The target is a DNA breaking-rejoining protein from Paracoccaceae, and the sequence shown may be only one domain of it.

Target sequence: MIGDLRALAILAVAATSVSVSPGTVAAQSRTAIHFEHGNDNGAARGAITGKEYADYVLGAQKGQTMSVAIAIDSTDGDGTIYFNILPPESDNVAIFNGSTSGDFGSIKLPQSGDYTIRVYLMGNDADTRKTVHYTLSMTIM

Starting binder, a minibinder of 93 residues: MNEKEKIIIEIYIIAMSIYNKFQKRQQEKGIFDEDDLEELKEAINEFRGKAGLNTNFKKIIKKMKKLLKEDPELKEKFKKHLKQLKELHKKLQ

Predicted structure:
Amino acid sequence: MIGDLRALAILAVAATSVSVSPGTVAAQSRTAIHFEHGNDNGAARGAITGKEYADYVLGAQKGQTMSVAIAIDSTDGDGTIYFNILPPESDNVAIFNGSTSGDFGSIKLPQSGDYTIRVYLMGNDADTRKTVHYTLSMTIM
Amino acid sequence: MNEKEKIIIEIYIIAMSIYNKFQKRQQEKGIFDEDDLEELKEAINEFRGKAGLNTNFKKIIKKMKKLLKEDPELKEKFKKHLKQLKELHKKLQ
């Protein structure tokens, strides 16, 4: 008789360690960005707490340049807020990563479709559930 | 949040987006004075840092107009944006 139920218990423990990904914790919101008629720029205000993230969706065409900046309005933390730019139909793979590239990004768009600007916290602010209020601004030129 | 802060980042992103188009055109054609490009970039960054908002806004507009004289296509493209920047700056007064 093979009592290998112990091996199954080990696999169950490994499965529980996968649940701490920031992209799987919570999607706080998903907002469509529509520029006013004739405009190629806009802004949105929001707030992020802890490991939540907020998505902003806007349509664009291949060859256009998307530029995005984020500014902190107020926070009870250190202000470690970032954004990534995700191409159409991506669930988490970014073409711009704010945590390594900073609070301003400018990208020539590789394809047409709906892009996502994902706003999130990192480090102590995320780990200790701080709140960052921000203004996100963008252009498509 | 202070409404001035929102207007500052709105001016910043429009101005930086235009600056990046000047840089791309410079890479393609080499028609701009490099000192004017650098001074434009510096004025935009100082404006965002809230150092001399009126002085740096005037520098931004002056340098943009100077660069646009060298490129009639970009001058026409950004005519509305110059108006938008001036309207936004009025709200800071």

Every structure and every binding outcome described here is computed by a model, not measured in a laboratory.

The first step tries M1V + I14M + M16F. The variant is predicted to bind the target much worse than the starting design, which therefore stays in place. In that design the binder's Met1, in the N-terminal loop, rests on the target's Arg45. Ile14 and Met16, both in helix 1, touch the target's Asn41 and Phe104 respectively. With the three replacements in place, the model no longer settles on a clear placement for the binder, so no new contacts can be read. All three new side chains are still hydrophobic, so the trouble may lie in their altered size and shape, though the step cannot say which one matters most.

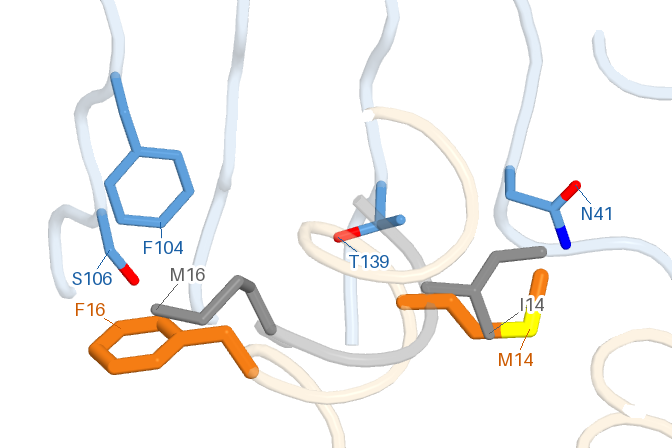
Close-up of I14M and M16F, with the old side chains in gray, the new ones in orange, and the target's Asn41, Phe104, Ser106 and Thr139 in blue. Throughout, dashed lines are the polar contacts of just the one model drawn; the text follows the consensus of the predictions, so the two can differ.

The second step tries Y12H + K80Q. Predicted binding affinity following Y12H + K80Q turns out much lower, and the starting design is kept. The binder's Tyr12, in helix 1, lies against the target's Ala69 and Phe104, while Lys80, in helix 4, makes only marginal contact with the target's Gly38. The variant has no reliably predicted position on the target. Histidine is smaller and more polar than tyrosine, which probably suits a neighborhood of alanine and phenylalanine less well. Lys80 had little contact to lose, but its share in the result is not isolated.

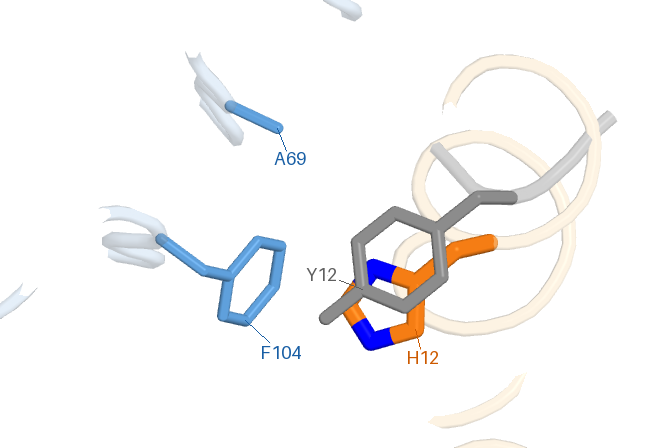
Close-up of Y12H beside the target's Ala69 and Phe104.

It is K21D + R48D that is evaluated in the third step, and the result is predicted to be a much looser binder of the target than the best design so far, still the starting one. The binder's Lys21, in helix 1, touches the target's Met141 and hydrogen-bonds to its backbone. Arg48, in helix 2, forms a salt bridge with the target's Asp103 and a hydrogen bond to the backbone of Ile70. Both replacements turn a positive side chain negative, and the modelled complex loses its definition. At position 48 the likely problem is simple: an aspartate there would face the target's Asp103 with like charge.

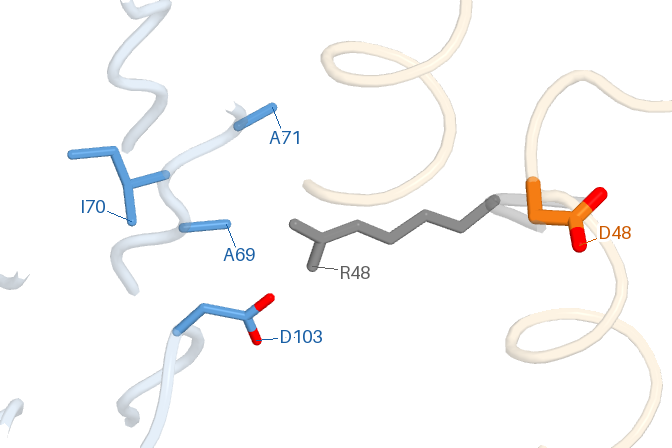
Close-up of R48D, the variant laid onto the earlier design's pose, with the target's Ala69, Ile70, Ala71 and Asp103.

In the fourth step, the M1I + K24R + R48W variant's engagement with the target likely fades, and by a large margin, so the starting design is retained. Position 1 again exchanges the methionine that touches the target's Arg45, this time for isoleucine. Lys24, in helix 1, sits near the target's Lys108, a pairing of like charges, and arginine keeps that positive charge. Tryptophan at position 48 has no charge with which to hold the target's Asp103. The prediction gives no dependable arrangement of the two chains. Loss of the salt bridge is a plausible contributor, but three replacements came together.

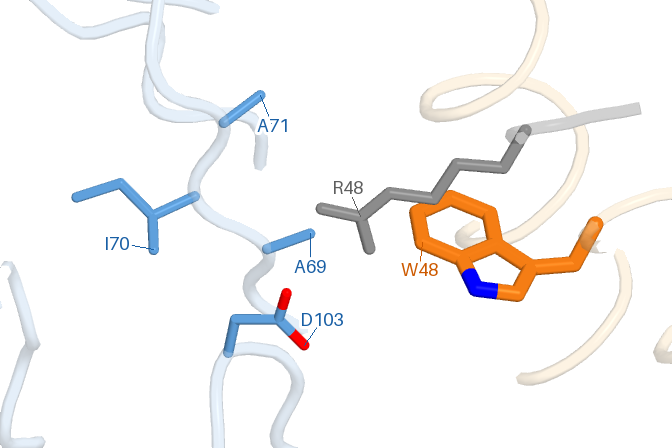
Close-up of R48W near the target's Ala69, Ile70, Ala71 and Asp103.

The fifth step tries E10M + I14S + H81R. Binding-wise, this variant is predicted to be greatly impaired, and the starting design carries on. The binder's Glu10, in helix 1, touches the target's Ala43, and Ile14 touches Asn41. His81, in helix 4, contacts the target's Asp40 and hydrogen-bonds to it. None of the new side chains can be assigned a trustworthy contact, because the complex itself is poorly defined. Serine is much smaller and more polar than isoleucine, so it probably gives up hydrophobic contact at position 14. Arginine at 81 would bring a positive charge toward Asp40, so charge alone does not account for the result.

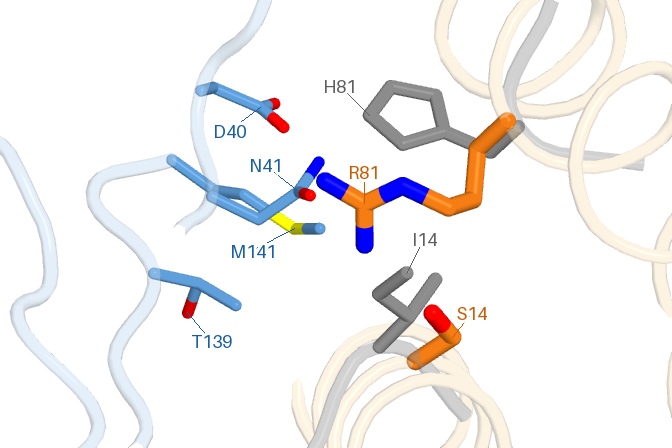
Close-up of H81R and I14S, the variant laid onto the earlier design's pose, with the target's Asp40, Asn41, Thr139 and Met141.

The sixth step makes a single replacement, E5Q, in helix 1. E5Q is likely an improvement, a clear one, and it becomes the best design so far. The binder's Glu5 has no steady contact with the target, whereas Gln5 forms a hydrogen bond to the backbone of the target's Ile72. The next target residue is the acidic Asp73, so removing the negative charge from position 5 probably helps the side chain settle there. Since nothing else changed, the predicted gain belongs to this replacement.

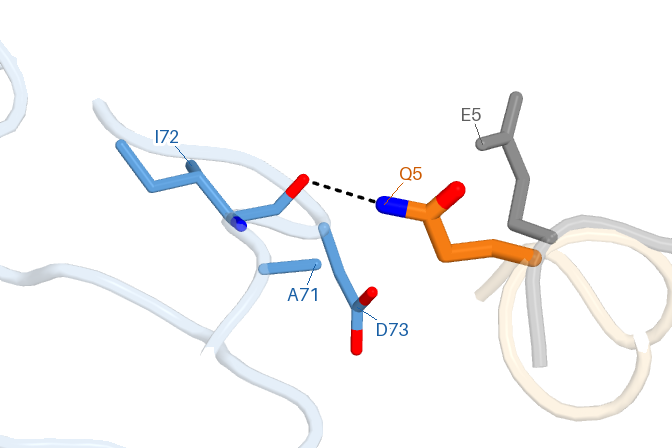
Close-up of E5Q with the target's Ala71, Ile72 and Asp73.

The seventh step, built on the E5Q design, tries N2K + E3L + I13M. The variant is predicted to bind the target much worse, and E5Q remains the best design so far. Two of the positions lie in the N-terminal loop: Asn2 makes a hydrogen bond to the target's Arg45 through its own backbone, and Glu3 forms a salt bridge with that same arginine. Ile13, in helix 1, sits among the target's Ser67, Val68, Ala69, Phe104, Ser137, Met138 and Thr139. The modelled variant does not hold a definite position. Leucine cannot form the salt bridge that glutamate made with Arg45, which is a likely part of the loss, but the roles of the other two changes stay open.

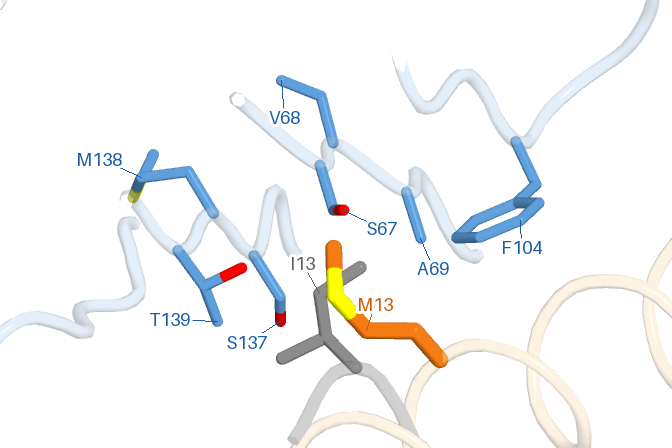
Close-up of I13M among the target's Ser67, Val68, Ala69, Phe104, Ser137, Met138 and Thr139.

The eighth step tries Q5W + Y12V. Predicted binding affinity following Q5W + Y12V turns out much lower, so neither replacement is carried forward. Gln5 supplies the hydrogen bond to the backbone of the target's Ile72, and Tyr12 covers the target's Ala69 and Phe104. In the variant, the model cannot place the binder with any certainty. Tryptophan is far bulkier than glutamine, and valine lacks the aromatic ring of tyrosine. Either difference could matter, and the step does not separate them.

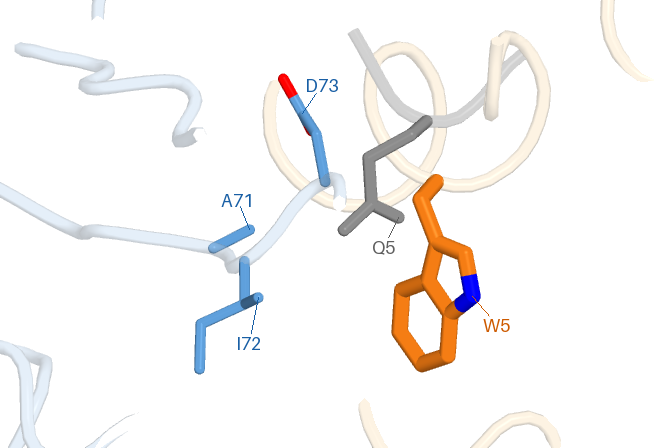
Close-up of Q5W with the target's Ala71, Ile72 and Asp73.

It is E3L + K80E that is evaluated in the ninth step, and the result is predicted to be a much looser binder of the target than the best design so far, which stays as it was. Leucine at position 3 again replaces the glutamate that pairs with the target's Arg45. Lys80, in helix 4, has only slight contact with the target's Gly38, and glutamate reverses its charge. Once more there is no well-defined complex to examine. The lost charge pair with Arg45 is the more obvious explanation, since Lys80 offers so little contact, but that remains an inference.

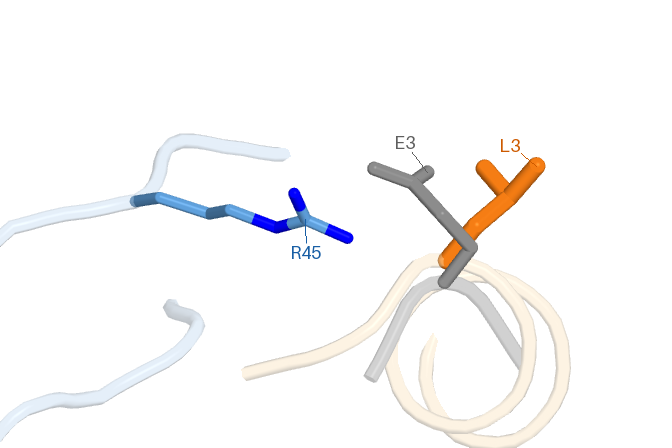
Close-up of E3L, the variant laid onto the earlier design's pose, with the target's Arg45.

In the tenth step, the N2L + I13V variant's engagement with the target likely intensifies, a clear gain, and both replacements are carried forward. Leu2 keeps the backbone hydrogen bond to the target's Arg45 that Asn2 made, and its side chain adds contact with Asp73. Val13, slightly smaller than isoleucine, stays against the target's Ser67, Ala69, Ser137, Met138 and Thr139 but gives up Val68 and Phe104. Elsewhere, the binder's His81 gains contact with the target's Met141. The added contact at position 2 may outweigh what position 13 gives up, though the pair was not tested apart.

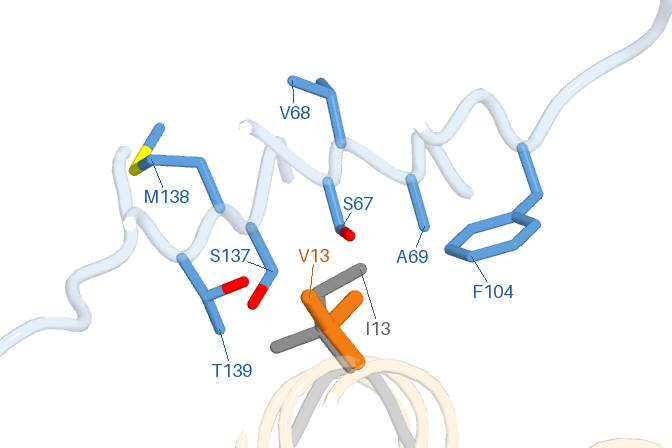
Close-up of I13V with the target's Ser67, Val68, Ala69, Phe104, Ser137, Met138 and Thr139.

The eleventh step tries Q5R + S17T + K21S, all in helix 1. Binding-wise, this variant is predicted to be greatly impaired, and the N2L + I13V design is kept. Here the complex is clear enough to compare. Gln5 hydrogen-bonds to the backbone of the target's Ile72 and to Asp73, while Arg5 bonds only to the backbone of Asp73. Thr17 retains the hydrogen bonds of Ser17 to the target's Ser67 and Thr139, and still touches Met141, but no longer rests on Thr139. Ser21 is too short to keep the contact Lys21 had with Met141. These losses point in the right direction, yet they look modest beside so large a predicted drop.

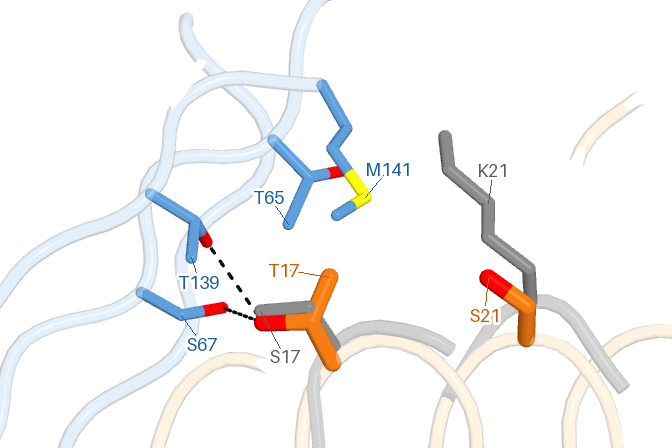
Close-up of S17T and K21S with the target's Thr65, Ser67, Thr139 and Met141.

The twelfth step tries E10L + K24E + I31G. The combination is likely an improvement, again a clear one, and becomes the best design so far. Glu10 touched the target's Ala43, whereas Leu10 lies against Asn41 and Gly42. Lys24 sat near the target's Lys108, and Glu24 removes that clash of like charges without forming a steady contact of its own. Position 31, in a loop, touches nothing before or after. Around them, the binder's Ile9 gains a backbone hydrogen bond to the target's Ser137 but loses contact with Ile70, Val13 regains Val68, and Lys21 hydrogen-bonds to Thr65. Relief of the repulsion at Lys108 may help, but the three replacements share the credit.

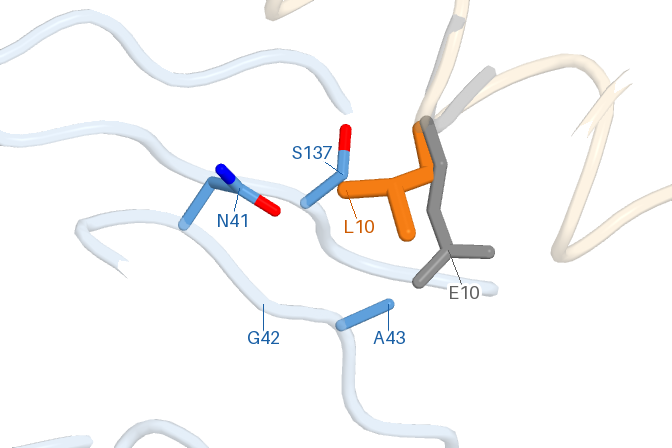
Close-up of E10L with the target's Asn41, Gly42, Ala43 and Ser137.

The thirteenth step tries L10A + R48E + F78L. The variant is predicted to bind the target much worse, and the previous design stands. Ala10 loses the contacts Leu10 made with the target's Asn41 and Gly42, keeping only a faint touch on Ser137. Glu48 keeps neither the salt bridge with the target's Asp103 nor the hydrogen bond to the backbone of Ile70. Position 78, in helix 4, has marginal contact with the target's Met141 both before and after. Ile9 also loses its backbone hydrogen bond to Ser137, and Lys21 exchanges its bond to Thr65 for one to the backbone of Met141. A negative side chain near Asp103 is probably a major part of the loss, with the shortened residue 10 a possible second part.

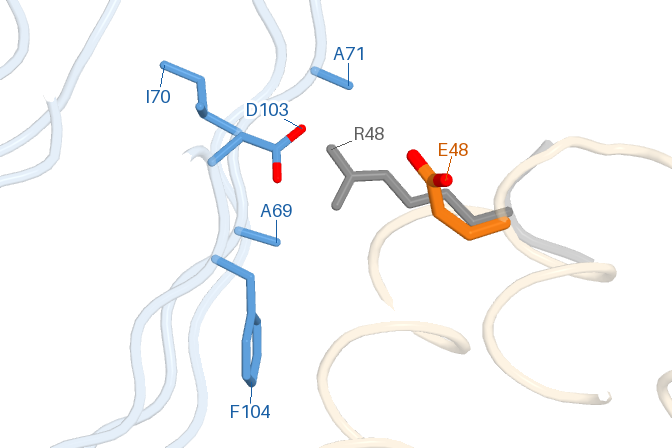
Close-up of R48E with the target's Ala69, Ile70, Ala71, Asp103 and Phe104.

The fourteenth step tries Q5D + S17R + E24D, all in helix 1. Predicted binding affinity following Q5D + S17R + E24D turns out much lower, and none of the three is kept. Gln5 was bonded to the backbone of the target's Ile72. Ser17 was hydrogen-bonded to Ser67 and Thr139, and touched Thr139 and Met141. Glu24 had no steady contact to lose. The variant's place on the target is left uncertain. Arginine is much larger than serine and charged, so it probably fits badly where Ser17 was closely engaged, while aspartate restores a negative charge at position 5.

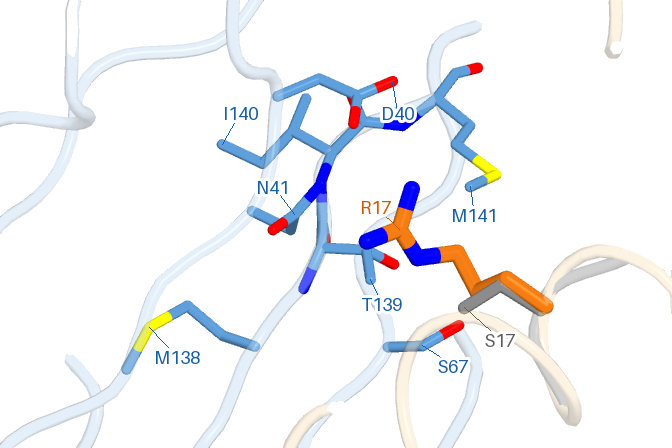
Close-up of S17R, the variant laid onto the earlier design's pose, with the target's Asp40, Asn41, Ser67, Met138, Thr139, Ile140 and Met141.

It is K6T + R25I + E38K that is evaluated in the fifteenth step, and the result is predicted to be a clearly tighter binder of the target than the best design so far, whose place it takes. Lys6, in helix 1, touched the target's Ala43 and Thr135, and the shorter Thr6 keeps only Thr135. Positions 25, in helix 1, and 38, in helix 2, make no steady contact with the target before or after. Lys21 also loses its hydrogen bond to Thr65. The contacts, being fewer rather than more, do not explain the gain.

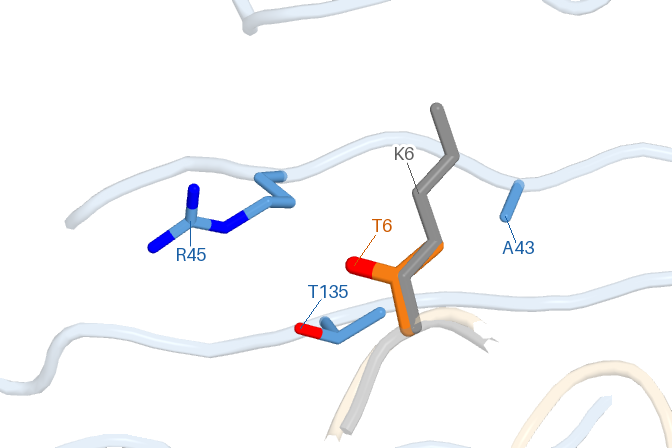
Close-up of K6T with the target's Ala43, Arg45 and Thr135.

The sixteenth step makes a single replacement, R48L. The R48L variant's engagement with the target likely fades, plainly though not drastically, and Arg48 is retained. Leucine forms neither the salt bridge with the target's Asp103 nor the hydrogen bond to the backbone of Ile70. Ile9 gains contact with the target's Ile70, and the binder's Ile18 with Met141, but these additions do not make up for the loss. An uncharged side chain simply cannot pair with Asp103, and here no other replacement clouds the comparison.

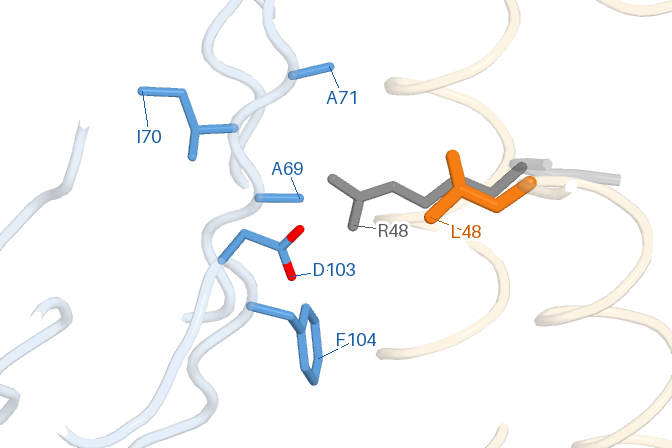
Close-up of R48L with the target's Ala69, Ile70, Ala71, Asp103 and Phe104.

The seventeenth step tries T6I + Y12F + N20E, all in helix 1. Binding-wise, this variant is predicted to be plainly impaired, and the best design so far is unchanged. Ile6 keeps contact with the target's Thr135 and adds Arg45. Phe12 keeps the aromatic ring and the contacts with Ala69 and Phe104. Asn20 had a hydrogen bond to the target's Ser106, while Glu20 touches that serine without bonding to it. The lost hydrogen bond is the clearest deficit in the contacts, and so a likely contributor, but the other two replacements cannot be cleared.

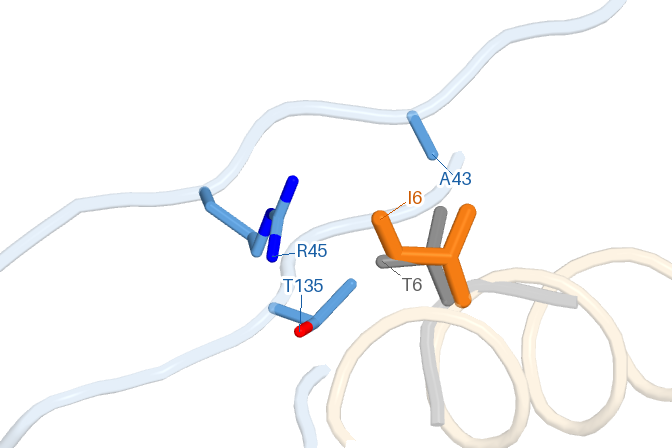
Close-up of T6I with the target's Ala43, Arg45 and Thr135.

The eighteenth step tries I7N + I9A + R48K. The combination is likely a wash, with predicted binding about the same, so the best design so far is not replaced. Position 7, in helix 1, has no steady contact either way. Ala9 gives up the target's Ala69 and Ala71 but keeps Thr135 and the backbone hydrogen bond to Ser137. Lys48 loses the hydrogen bond to the backbone of Ile70 yet holds the salt bridge with Asp103. Nearby, Gln5 trades its bond to the Ile72 backbone for contact with Asp73, Thr6 leaves Thr135, and Leu10 moves from Asn41 to Ala43. Keeping a positive charge at 48 may be what limits the damage.

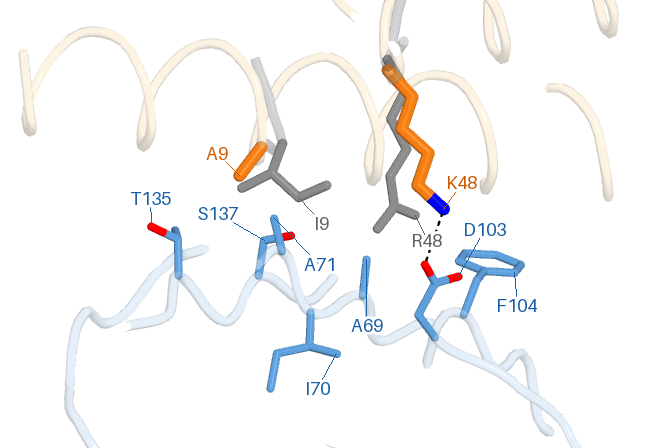
Close-up of I9A and R48K with the target's Ala69, Ile70, Ala71, Asp103, Phe104, Thr135 and Ser137.

The nineteenth step makes a single replacement, Q84W, in helix 4. The variant is predicted to bind the target much worse, and Gln84 stays. Gln84 hydrogen-bonds to the target's Asn41, whereas Trp84 loses that bond and rests on Ala7 instead. Leu10 shifts from Asn41 to Ala43, and His81 loses Met141. Tryptophan is much larger than glutamine, and its bulk probably disturbs these neighbors as well as costing the hydrogen bond.

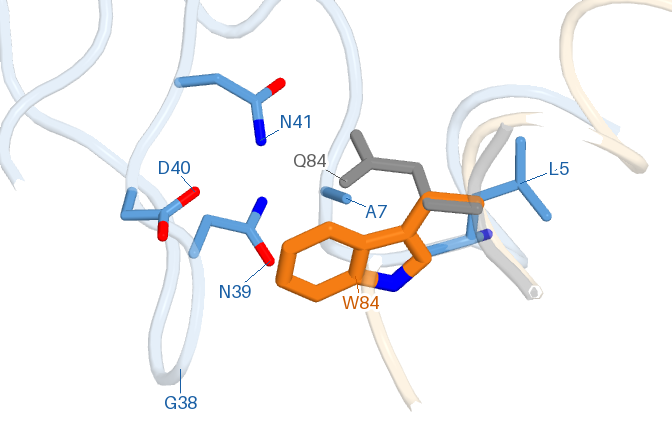
Close-up of Q84W with the target's Leu5, Ala7, Gly38, Asn39, Asp40 and Asn41.

The best design overall is the one reached at the fifteenth step. It carries N2L, E5Q, K6T, E10L, I13V, K24E, R25I, I31G and E38K, and its predicted binding is far better than that of the starting design.

Final binder sequence: MLEKQTIIILIYVIAMSIYNKFQEIQQEKGGFDEDDLKELKEAINEFRGKAGLNTNFKKIIKKMKKLLKEDPELKEKFKKHLKQLKELHKKLQ

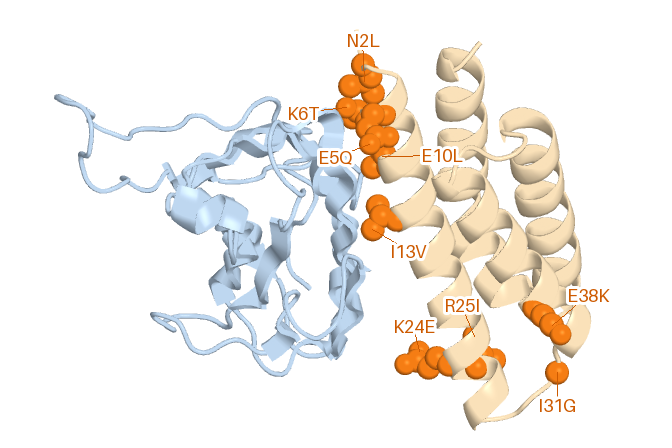
The whole final complex, with the target in pale blue, the binder in pale orange, and the side chains that differ from the start shown as orange spheres.

Taken together, the predictions favor a binder that lays helix 1 along the target and secures it with polar and charged contacts from the loop before it and from helices 2 and 4. Position 48 gives the firmest lesson. It wants a positive side chain to pair with the target's Asp103: leucine alone weakens predicted binding, the variants with aspartate, glutamate or tryptophan fare much worse, and lysine holds level in company. Position 5 favors glutamine, which wins on its own, and the glutamate, aspartate, arginine and tryptophan versions all trail it. Position 84 favors glutamine over bulky tryptophan, also on direct evidence.

Other preferences are less certain, because the replacements came in groups. Position 3 seems to want a negative side chain for the target's Arg45, since both variants with leucine fall far behind. Position 12 seems to want an aromatic ring against Ala69 and Phe104: histidine and valine accompany large losses, phenylalanine a smaller one. Position 10 accepts leucine, but the variants with methionine or alanine do poorly. Position 13 accepts valine in a winning pair, while methionine appears only in a losing group. Small, polar Ser17 and long, positive Lys21 look worth keeping, as does Asn20 for its bond to Ser106. At position 24, glutamate avoids the like charge of the target's Lys108, though it makes no contact itself.

What to avoid, then, is negative charge near Asp103, loss of the charge partner for Arg45, and bulk where a modest polar side chain already bonds well. The gain that came with K6T, R25I and E38K is a reminder that contacts do not explain everything, even within a prediction.